# Editing an antibody against an AbiEi family antitoxin

The target is a type IV toxin-antitoxin system AbiEi family antitoxin domain-containing protein from Micrococcaceae.

Target sequence: MKVDTALALVDHRWPRQVVASTSDLAAAGLDSRVLTAAVQSGAVFRLRRGAYVRSSYWNTLTPCTAM

Starting antibody Fv, with VH and VL each numbered sequentially: VH: QVQLVQSGAEVKKPGSSVKVSCKASGGTLNNYLVGWVRQAPGQGLEWVGSVITLYNTANYARKFQGRVTITADKSSNIAYMELTSLRFEDTAVYYCARQGDYDPDDPDGGSLHVMDVWGQGTTVTVSS VL: QSALTQPPSASGSPGQSVTISCTGTYNDIGYDLVFSWYQQHAGKVPKLMIFEDDERASGVPDRFSGSKSGNTASLTVSGLQAEDEADYYCSSFDVDKFRVVFGGGTKLTVL

Backbone model:
Amino acid sequence: MKVDTALALVDHRWPRQVVASTSDLAAAGLDSRVLTAAVQSGAVFRLRRGAYVRSSYWNTLTPCTAM
Amino acid sequence: QVQLVQSGAEVKKPGSSVKVSCKASGGTLNNYLVGWVRQAPGQGLEWVGSVITLYNTANYARKFQGRVTITADKSSNIAYMELTSLRFEDTAVYYCARQGDYDPDDPDGGSLHVMDVWGQGTTVTVSS
Amino acid sequence: QSALTQPPSASGSPGQSVTISCTGTYNDIGYDLVFSWYQQHAGKVPKLMIFEDDERASGVPDRFSGSKSGNTASLTVSGLQAEDEADYYCSSFDVDKFRVVFGGGTKLTVL
Repeated sequence: MKVDTALALVDHRWPRQVVASTSDLAAAGLDSRVLTAAVQSGAVFRLRRGAYVRSSYWNTLTPCTAM
Repeated sequence: QVQLVQSGAEVKKPGSSVKVSCKASGGTLNNYLVGWVRQAPGQGLEWVGSVITLYNTANYARKFQGRVTITADKSSNIAYMELTSLRFEDTAVYYCARQGDYDPDDPDGGSLHVMDVWGQGTTVTVSS
Repeated sequence: QSALTQPPSASGSPGQSVTISCTGTYNDIGYDLVFSWYQQHAGKVPKLMIFEDDERASGVPDRFSGSKSGNTASLTVSGLQAEDEADYYCSSFDVDKFRVVFGGGTKLTVL
């Protein structure tokens, strides 16, 4: 899967939670193939097994909002 | 095996700036963060900031806000940390580290804040 | 100092077990803290020992173990050896604020 396609799917389908479980992502149509491509590209990070966060979440933060 | 090699030691005057480089070899930083951690003489580890390499988006510890800039150059595989308005208390060893999953193909890989590969450190001495 | 609280020192005799604690607070999104531990010998760079609360990093002896209860992480060193004398740091991450935190460190002395 192309990186740009994985990035678009992740940004379009990510659920409302900042941190999403594997099952939450599967229910949103982000299956293991999409997640693997997104992790390998750095578009998604694992917080721990079964818990994920989009790296683009922090693109909307300014240094001041890190408080 | 990924290695991080940092630029050499610096001696600086108060009020000046320093820019430390961190070059990766044996692998890419593009799918990781790069974290910067300093250690003043006889003190503990202190997080300075991290950059998301993919987006070149950084965040910093509150005490460094306005004085630090952390960037990544994806094409050269180098990250940078620049600290301005240097003070005597900025004297420290500054480390870069690869941050995030250290085996992105393994579903049991690392976690986001984990720093598994460390640079050798860059000593910055601020003296008059 | 830091938002993660560690005792400043710990000690044990060879062959004994020593446990180092690290206590933090919840982040704003209700996500449980995830802890990592680093060992640093004098004059050396830090080395990752434990991640995800209880997973050993590659090459770390199984006498190093991690655990967590509530907001307190523990590093246990069993079968204490002279080379275990070092500083130990816990670390965690505030996902909502994109902030890494280190504890103040614990100097482990082998008597």

All structures and binding outcomes here are computed predictions, not measurements.

## 1. VH T57V/D106T

VH T57 in CDR-H2 hydrogen bonds to target N59, while VH D106 in CDR-H3 only grazes target R46. What happens when one loses its hydroxyl and the other its charge?

Prediction: The pair is predicted to be harmful, so the starting design remains the parent sequence. VH V57 just brushes target W58 and N59, and VH T106 makes no lasting contact. Valine has threonine's shape but cannot form its hydrogen bond, which may explain the loss.

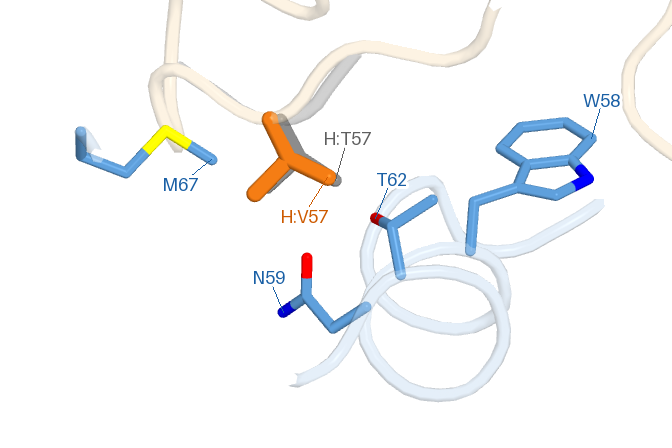
VH T57V near target W58, N59 and T62, with the old side chain gray, the new one orange and target residues blue. Here and below, any dashes link polar atoms that lie close in one sampled model; a bond that most other predictions lack is treated as absent in the text.

## 2. VH Y55L and VL D96K

VH Y55 in CDR-H2 lies against target S55, S56 and N59, and VL D96 in CDR-L3 hydrogen bonds to target Y57. Do leucine and lysine suit this helix?

Prediction: Predicted affinity falls. VH L55 has no steady partner, and VL K96 only skims target Y57 and L61. Nearby, VH I52 leaves target S55 and VH T57 loses its hydrogen bond, suggesting that the tyrosine ring helps seat the whole loop.

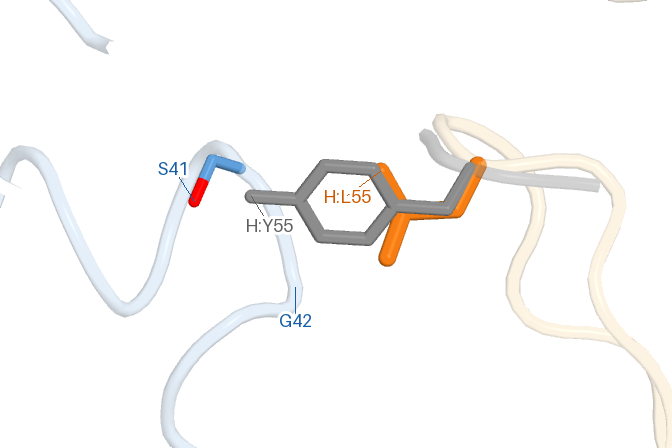
VH Y55L with target S41 and G42, the old binder overlaid on the new pose.

## 3. VH L33I and VL F98Y

VH L33 in CDR-H1 rests on target F45, and VL F98 in CDR-L3 on target W58. What comes of moving a branch in the first and adding a hydroxyl to the second?

Prediction: Predicted affinity rises, and this variant becomes the parent sequence. Both new residues keep their aromatic partners. Elsewhere, VL D53 gains a salt bridge to target R48, although the positive VL K68 also comes near that arginine. A small shift in fit may be responsible, but neither edit can be credited alone.

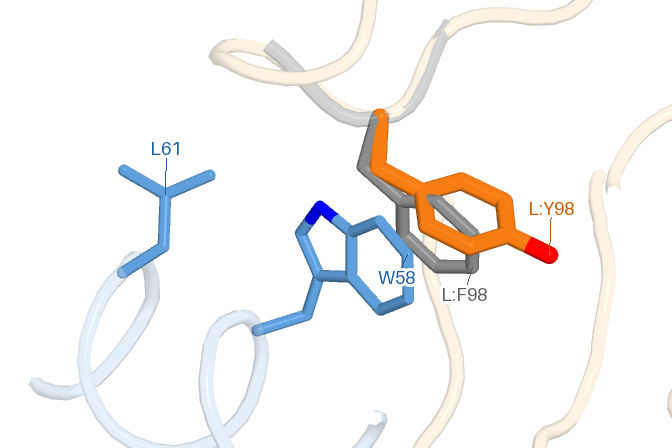
VL F98Y beside target W58 and L61.

## 4. VH L112Y and VL D96W

VH L112 in CDR-H3 touches target F45 and W58, and its backbone hydrogen bonds to that of target R46. VL D96 bonds to target Y57. How do large aromatics fare at these positions?

Prediction: Predicted affinity falls sharply, and the variant has no reliable bound structure. One plausible cause is that tyrosine crowds the target's rings and pulls the paired backbones apart, though the tryptophan could also be too bulky.

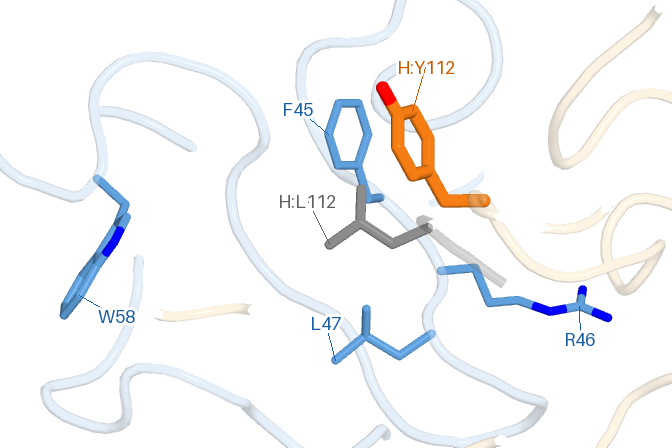
VH L112Y among target F45, R46, L47 and W58.

## 5. VH G100P and VL F93E

VH G100 in CDR-H3 lightly touches target F45, while VL F93 in CDR-L3 sits against target W58. What do proline and glutamate do here?

Prediction: These edits are predicted to be very harmful, leaving the binding arrangement uncertain. Proline restricts a backbone that glycine leaves free, and glutamate puts a charge where two rings met. Either could upset the interface.

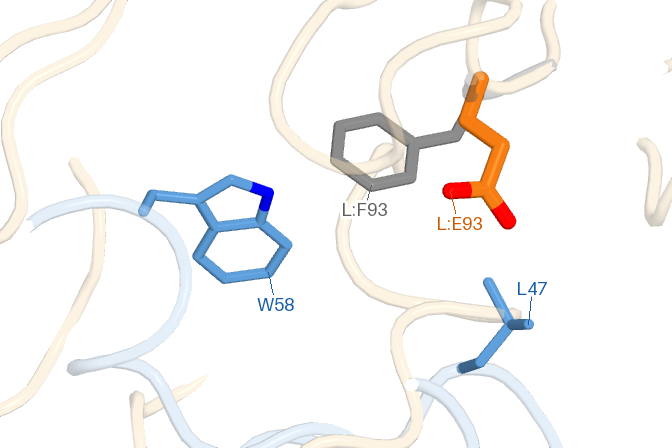
VL F93E with target L47 and W58, overlaid on the earlier design's pose.

## 6. VH N59L/D101Y

VH N59 in CDR-H2 makes only glancing contact with target W58 and T62, and VH D101 in CDR-H3 has no steady partner in the parent sequence. Does more hydrophobic surface make a difference?

Prediction: Modelled affinity falls. VH L59 does settle against target W58 and L61, while VH Y101 stays unengaged. However, VH L112 and VL F93 both lose target W58 and pick up target L47, and VH I52 gains target F45. The new leucine may win its contacts by disturbing better ones.

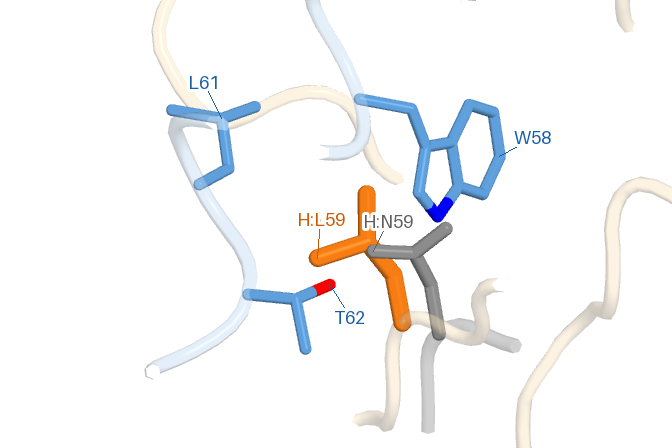
VH N59L next to target W58, L61 and T62.

## 7. VH L54I/S111E

VH L54 in CDR-H2 covers target G42 and A43. VH S111 in CDR-H3 sits against target L47 and hydrogen bonds to its backbone. How do isoleucine and glutamate compare?

Prediction: There is a large fall in predicted affinity, with no trustworthy pose to inspect. Glutamate is longer than serine and lacks its hydrogen bond donor, so it may fit poorly against the target backbone. The branching of isoleucine could contribute too.

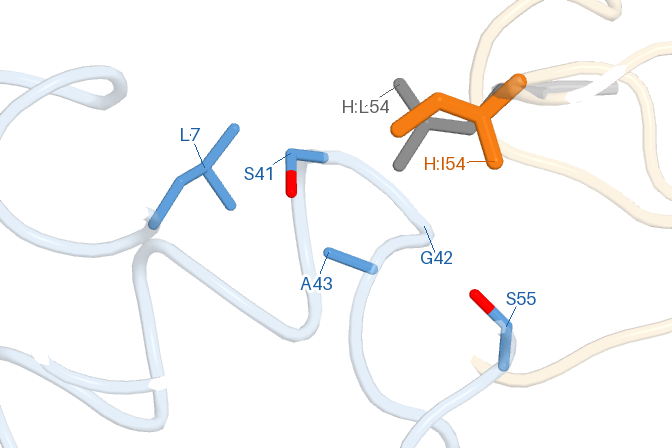
VH L54I near target S41, G42 and A43.

## 8. VH G100D and VL E52L

VH G100 grazes target F45. VL E52 in CDR-L2 forms a salt bridge with target R46, lies along target R48 and hydrogen bonds to the backbone of target R49. What if the first position gains an acid and the second loses one?

Prediction: The exchange is predicted to be strongly harmful, and no dependable complex emerges. Leucine cannot reproduce glutamate's polar bonds in this arginine-rich patch, and an aspartate beside target F45 probably offers little compensation.

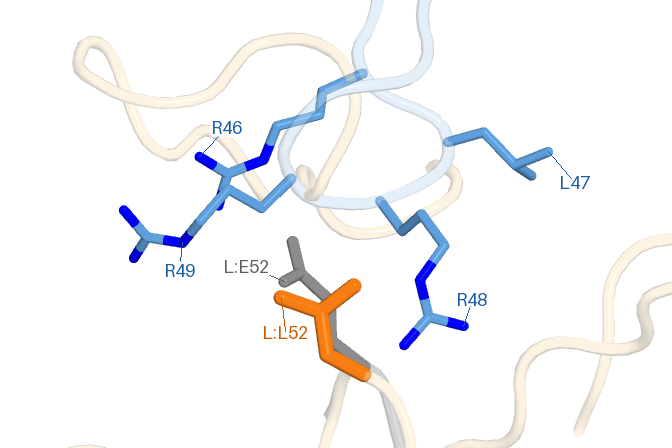
VL E52L with target R46, R48 and R49, overlaid on the earlier design's pose.

## 9. VH Y55F/T57S/L112D

VH Y55 leans on target S55, S56 and N59, and VH T57 bonds to that same asparagine. VH L112 contacts target F45, W58 and the R46 backbone. What follows from trimming the first two and making the third acidic?

Prediction: Computed affinity drops steeply, and the antibody cannot be placed with confidence. Aspartate is the likeliest cause, since burying a charge among aromatic rings is costly, but the two milder edits are not tested separately.

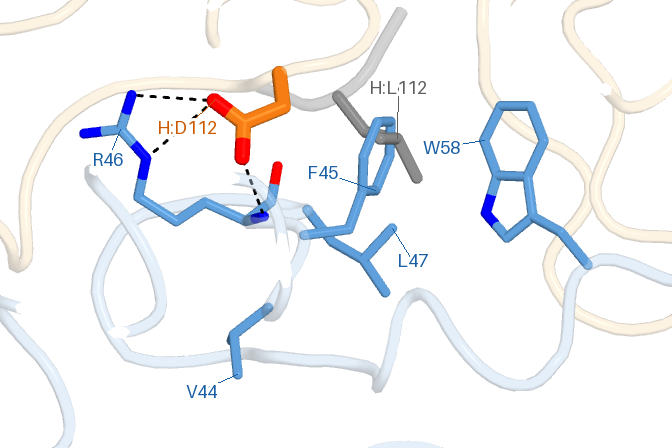
VH L112D among target F45, R46, L47 and W58.

## 10. VH N31L/Y55T and VL Y31M

VH N31 in CDR-H1 touches target Q40 and S41, hydrogen bonding to the former's backbone. VH Y55 meets target S55, S56 and N59, and VL Y31 in CDR-L1 covers target V19 and L47. Can leucine, threonine and methionine fill these roles?

Prediction: Together they are predicted to be very harmful. The pose is unresolved, so the cause is unclear, but giving up broad ring surfaces along with a hydrogen bonding amide may remove too much support.

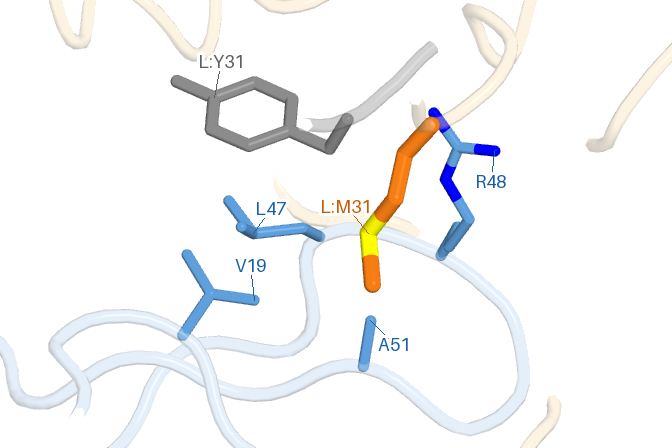
VL Y31M beside target V19, L47 and R48.

## 11. VH T57S and VL F93W/Y98V

VH T57 bonds to target N59, while VL F93 and VL Y98 both press on target W58. With serine at the first site, what happens when one ring grows and the other gives way to valine?

Prediction: Predicted affinity falls a long way, and no clear binding mode remains. The space around target W58 may demand particular shapes, so that extra bulk at one position cannot fill a gap at another.

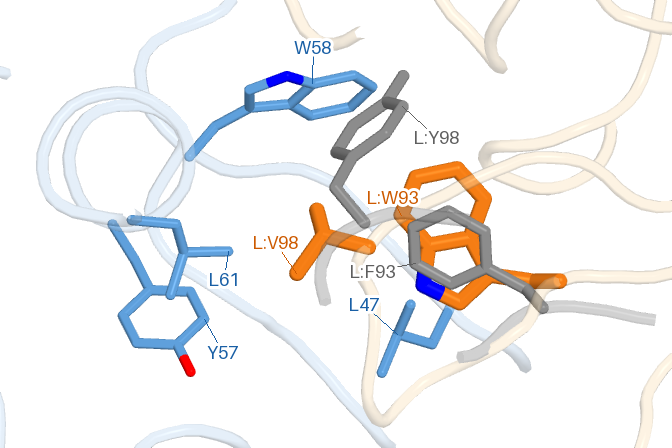
VL F93W/Y98V with target L47, Y57, W58 and L61.

## 12. VH D101V/S111Y and VL V95I

VH D101 lacks a stable contact, and VH S111 bonds to the backbone of target L47. VL V95 in CDR-L3 nestles against target V19, L47 and V53, with a backbone hydrogen bond to target W58. How does a more hydrophobic set fare?

Prediction: The set is predicted to be harmful. VH Y111 trades serine's contacts for a hydrogen bond to target R46 and packing on target R46 and R48, while VH V101 stays free. VL I95 loses target V53 and the bond to target W58, and VL D96 loses its bond to target Y57. Added VH packing on target W58 and N59 apparently cannot make up the difference.

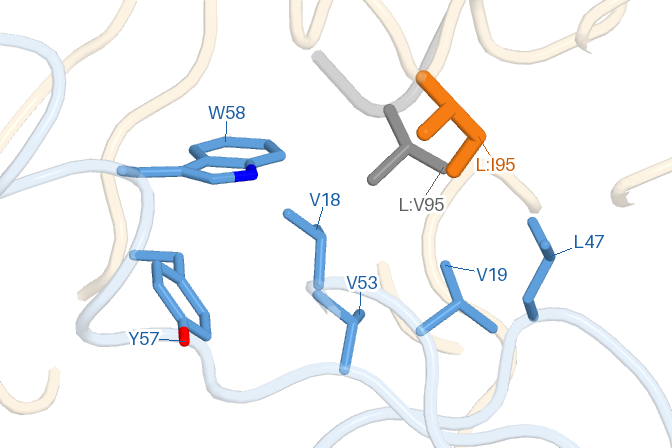
VL V95I among target V19, L47, V53 and W58.

## 13. VH L54Q and VL F93Y

VH L54 lies over target G42 and A43, and VL F93 meets target W58. What is the effect of a polar group at each site?

Prediction: Expected affinity is far lower, with no convincing bound arrangement. The new amide or hydroxyl may have to shed water without finding a hydrogen bond partner in return.

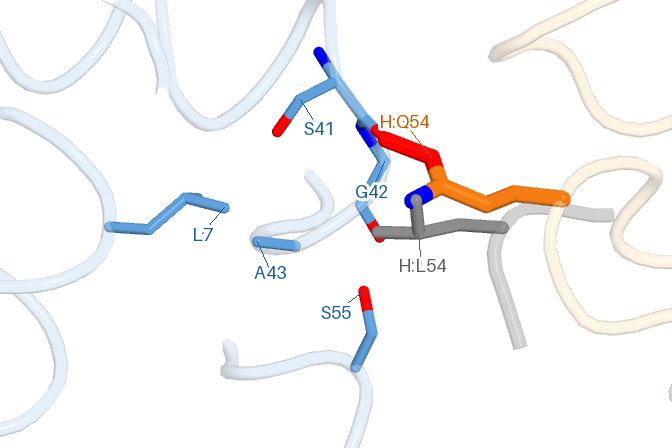
VH L54Q near target S41, G42 and A43.

## 14. VH L54I/G100V and VL Y98A

VH L54 contacts target G42 and A43, VH G100 skims target F45, and VL Y98 rests on target W58. How does the interface respond to redistributing their bulk?

Prediction: A steep fall in affinity is predicted, and the new contacts cannot be read reliably. Alanine removes a ring from beside target W58, while valine may strain CDR-H3. VH L54I also appears in variant 7, but its own effect is not isolated in either.

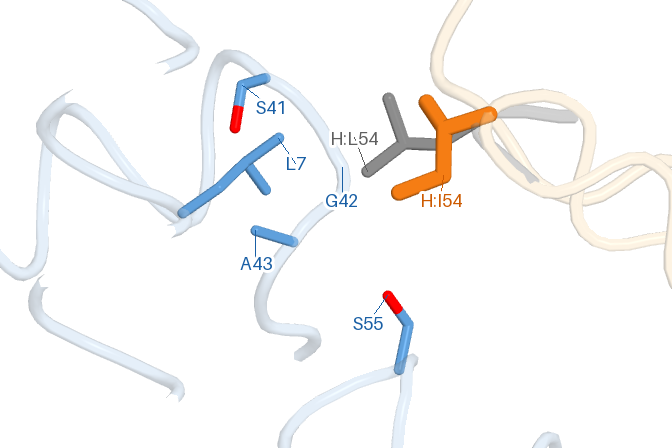
VH L54I with target S41, G42 and A43, overlaid on the earlier design's pose.

## 15. VH Y32V and VL D96N/Y98F

VH Y32 in CDR-H1 barely reaches target F45, VL D96 bonds to target Y57, and VL Y98 lies against target W58. What happens with a smaller side chain, a neutral amide and a return to phenylalanine?

Prediction: The combination is predicted to be helpful and becomes the parent sequence. Each new residue keeps its predecessor's contacts, while VH Y102 loses its packing on target V39. The contacts do not explain the gain, though a neutral VL N96 might make its hydrogen bond at a lower cost in shed water.

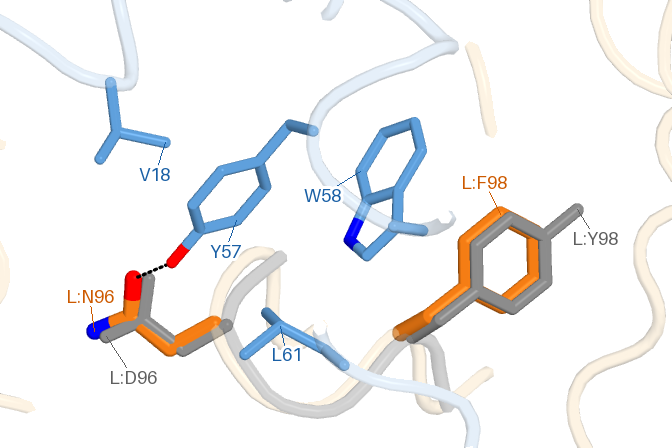
VL D96N/Y98F beside target Y57, W58 and L61.

## 16. VH N31R and VL N96D

VH N31 hydrogen bonds to the backbone of target Q40 and touches target S41, and VL N96 bonds to target Y57. What if both amides become charged side chains?

Prediction: Predicted affinity falls. VL D96 keeps its hydrogen bond, but VH R31 holds only target S41, and VH I52 slips off target S55. The lost bond to target Q40, the restored negative charge, or both may be responsible.

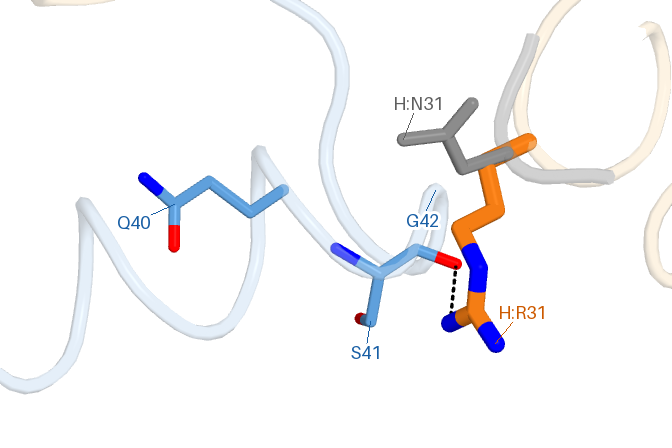
VH N31R next to target Q40, S41 and G42.

## What this target wants from a binder

Variant 15 is the best design overall, with predicted binding far better than the start. It carries VH Y32V/L33I and VL D96N, with VL F98 back to its original identity.

Final sequence: VH: QVQLVQSGAEVKKPGSSVKVSCKASGGTLNNVIVGWVRQAPGQGLEWVGSVITLYNTANYARKFQGRVTITADKSSNIAYMELTSLRFEDTAVYYCARQGDYDPDDPDGGSLHVMDVWGQGTTVTVSS VL: QSALTQPPSASGSPGQSVTISCTGTYNDIGYDLVFSWYQQHAGKVPKLMIFEDDERASGVPDRFSGSKSGNTASLTVSGLQAEDEADYYCSSFDVNKFRVVFGGGTKLTVL

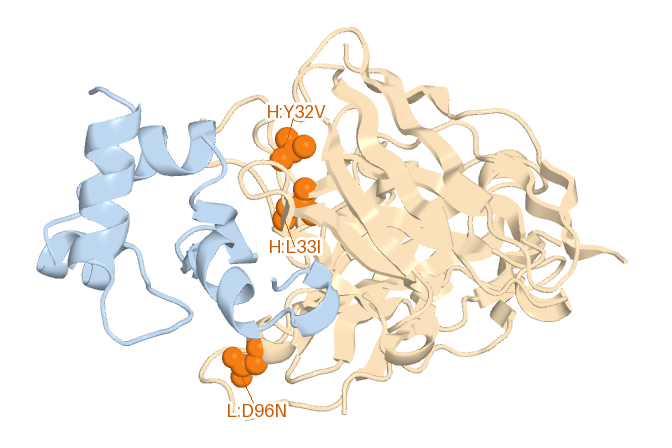
The final complex, with the target pale blue, the binder pale orange and side chains that differ from the start as orange spheres.

The final interface is confidently modelled, though lessons about single positions remain inferences because the edits come in groups. At its center, the predictions favor closely fitted hydrophobic side chains. VH I33 and VH L112 meet target F45, and VH I52, VH L112, VL F93 and VL F98 surround target W58. VL Y31 and the compact VL V95 cover target V19 and L47. Further out, the predictions favor keeping VH L54 on target A43 and the ring of VH Y55 along the target helix.

Around this core they favor small hydrogen bonding residues: VH N31 for the backbone of target Q40, VH S111 for that of target L47, VH T57 for target N59 and VL N96 for target Y57. Acids suit the arginines, with VH D103, VH D106 and VL E52 pairing with target R46, and VL D53 with target R48.

The predictions disfavor variants that put charge or extra bulk at VH L112 or VL F93, replace VH G100 or VH L54, remove the ring at VL F98, or trade established hydrogen bonds for more packing. They favor modest edits that leave the main contacts in place.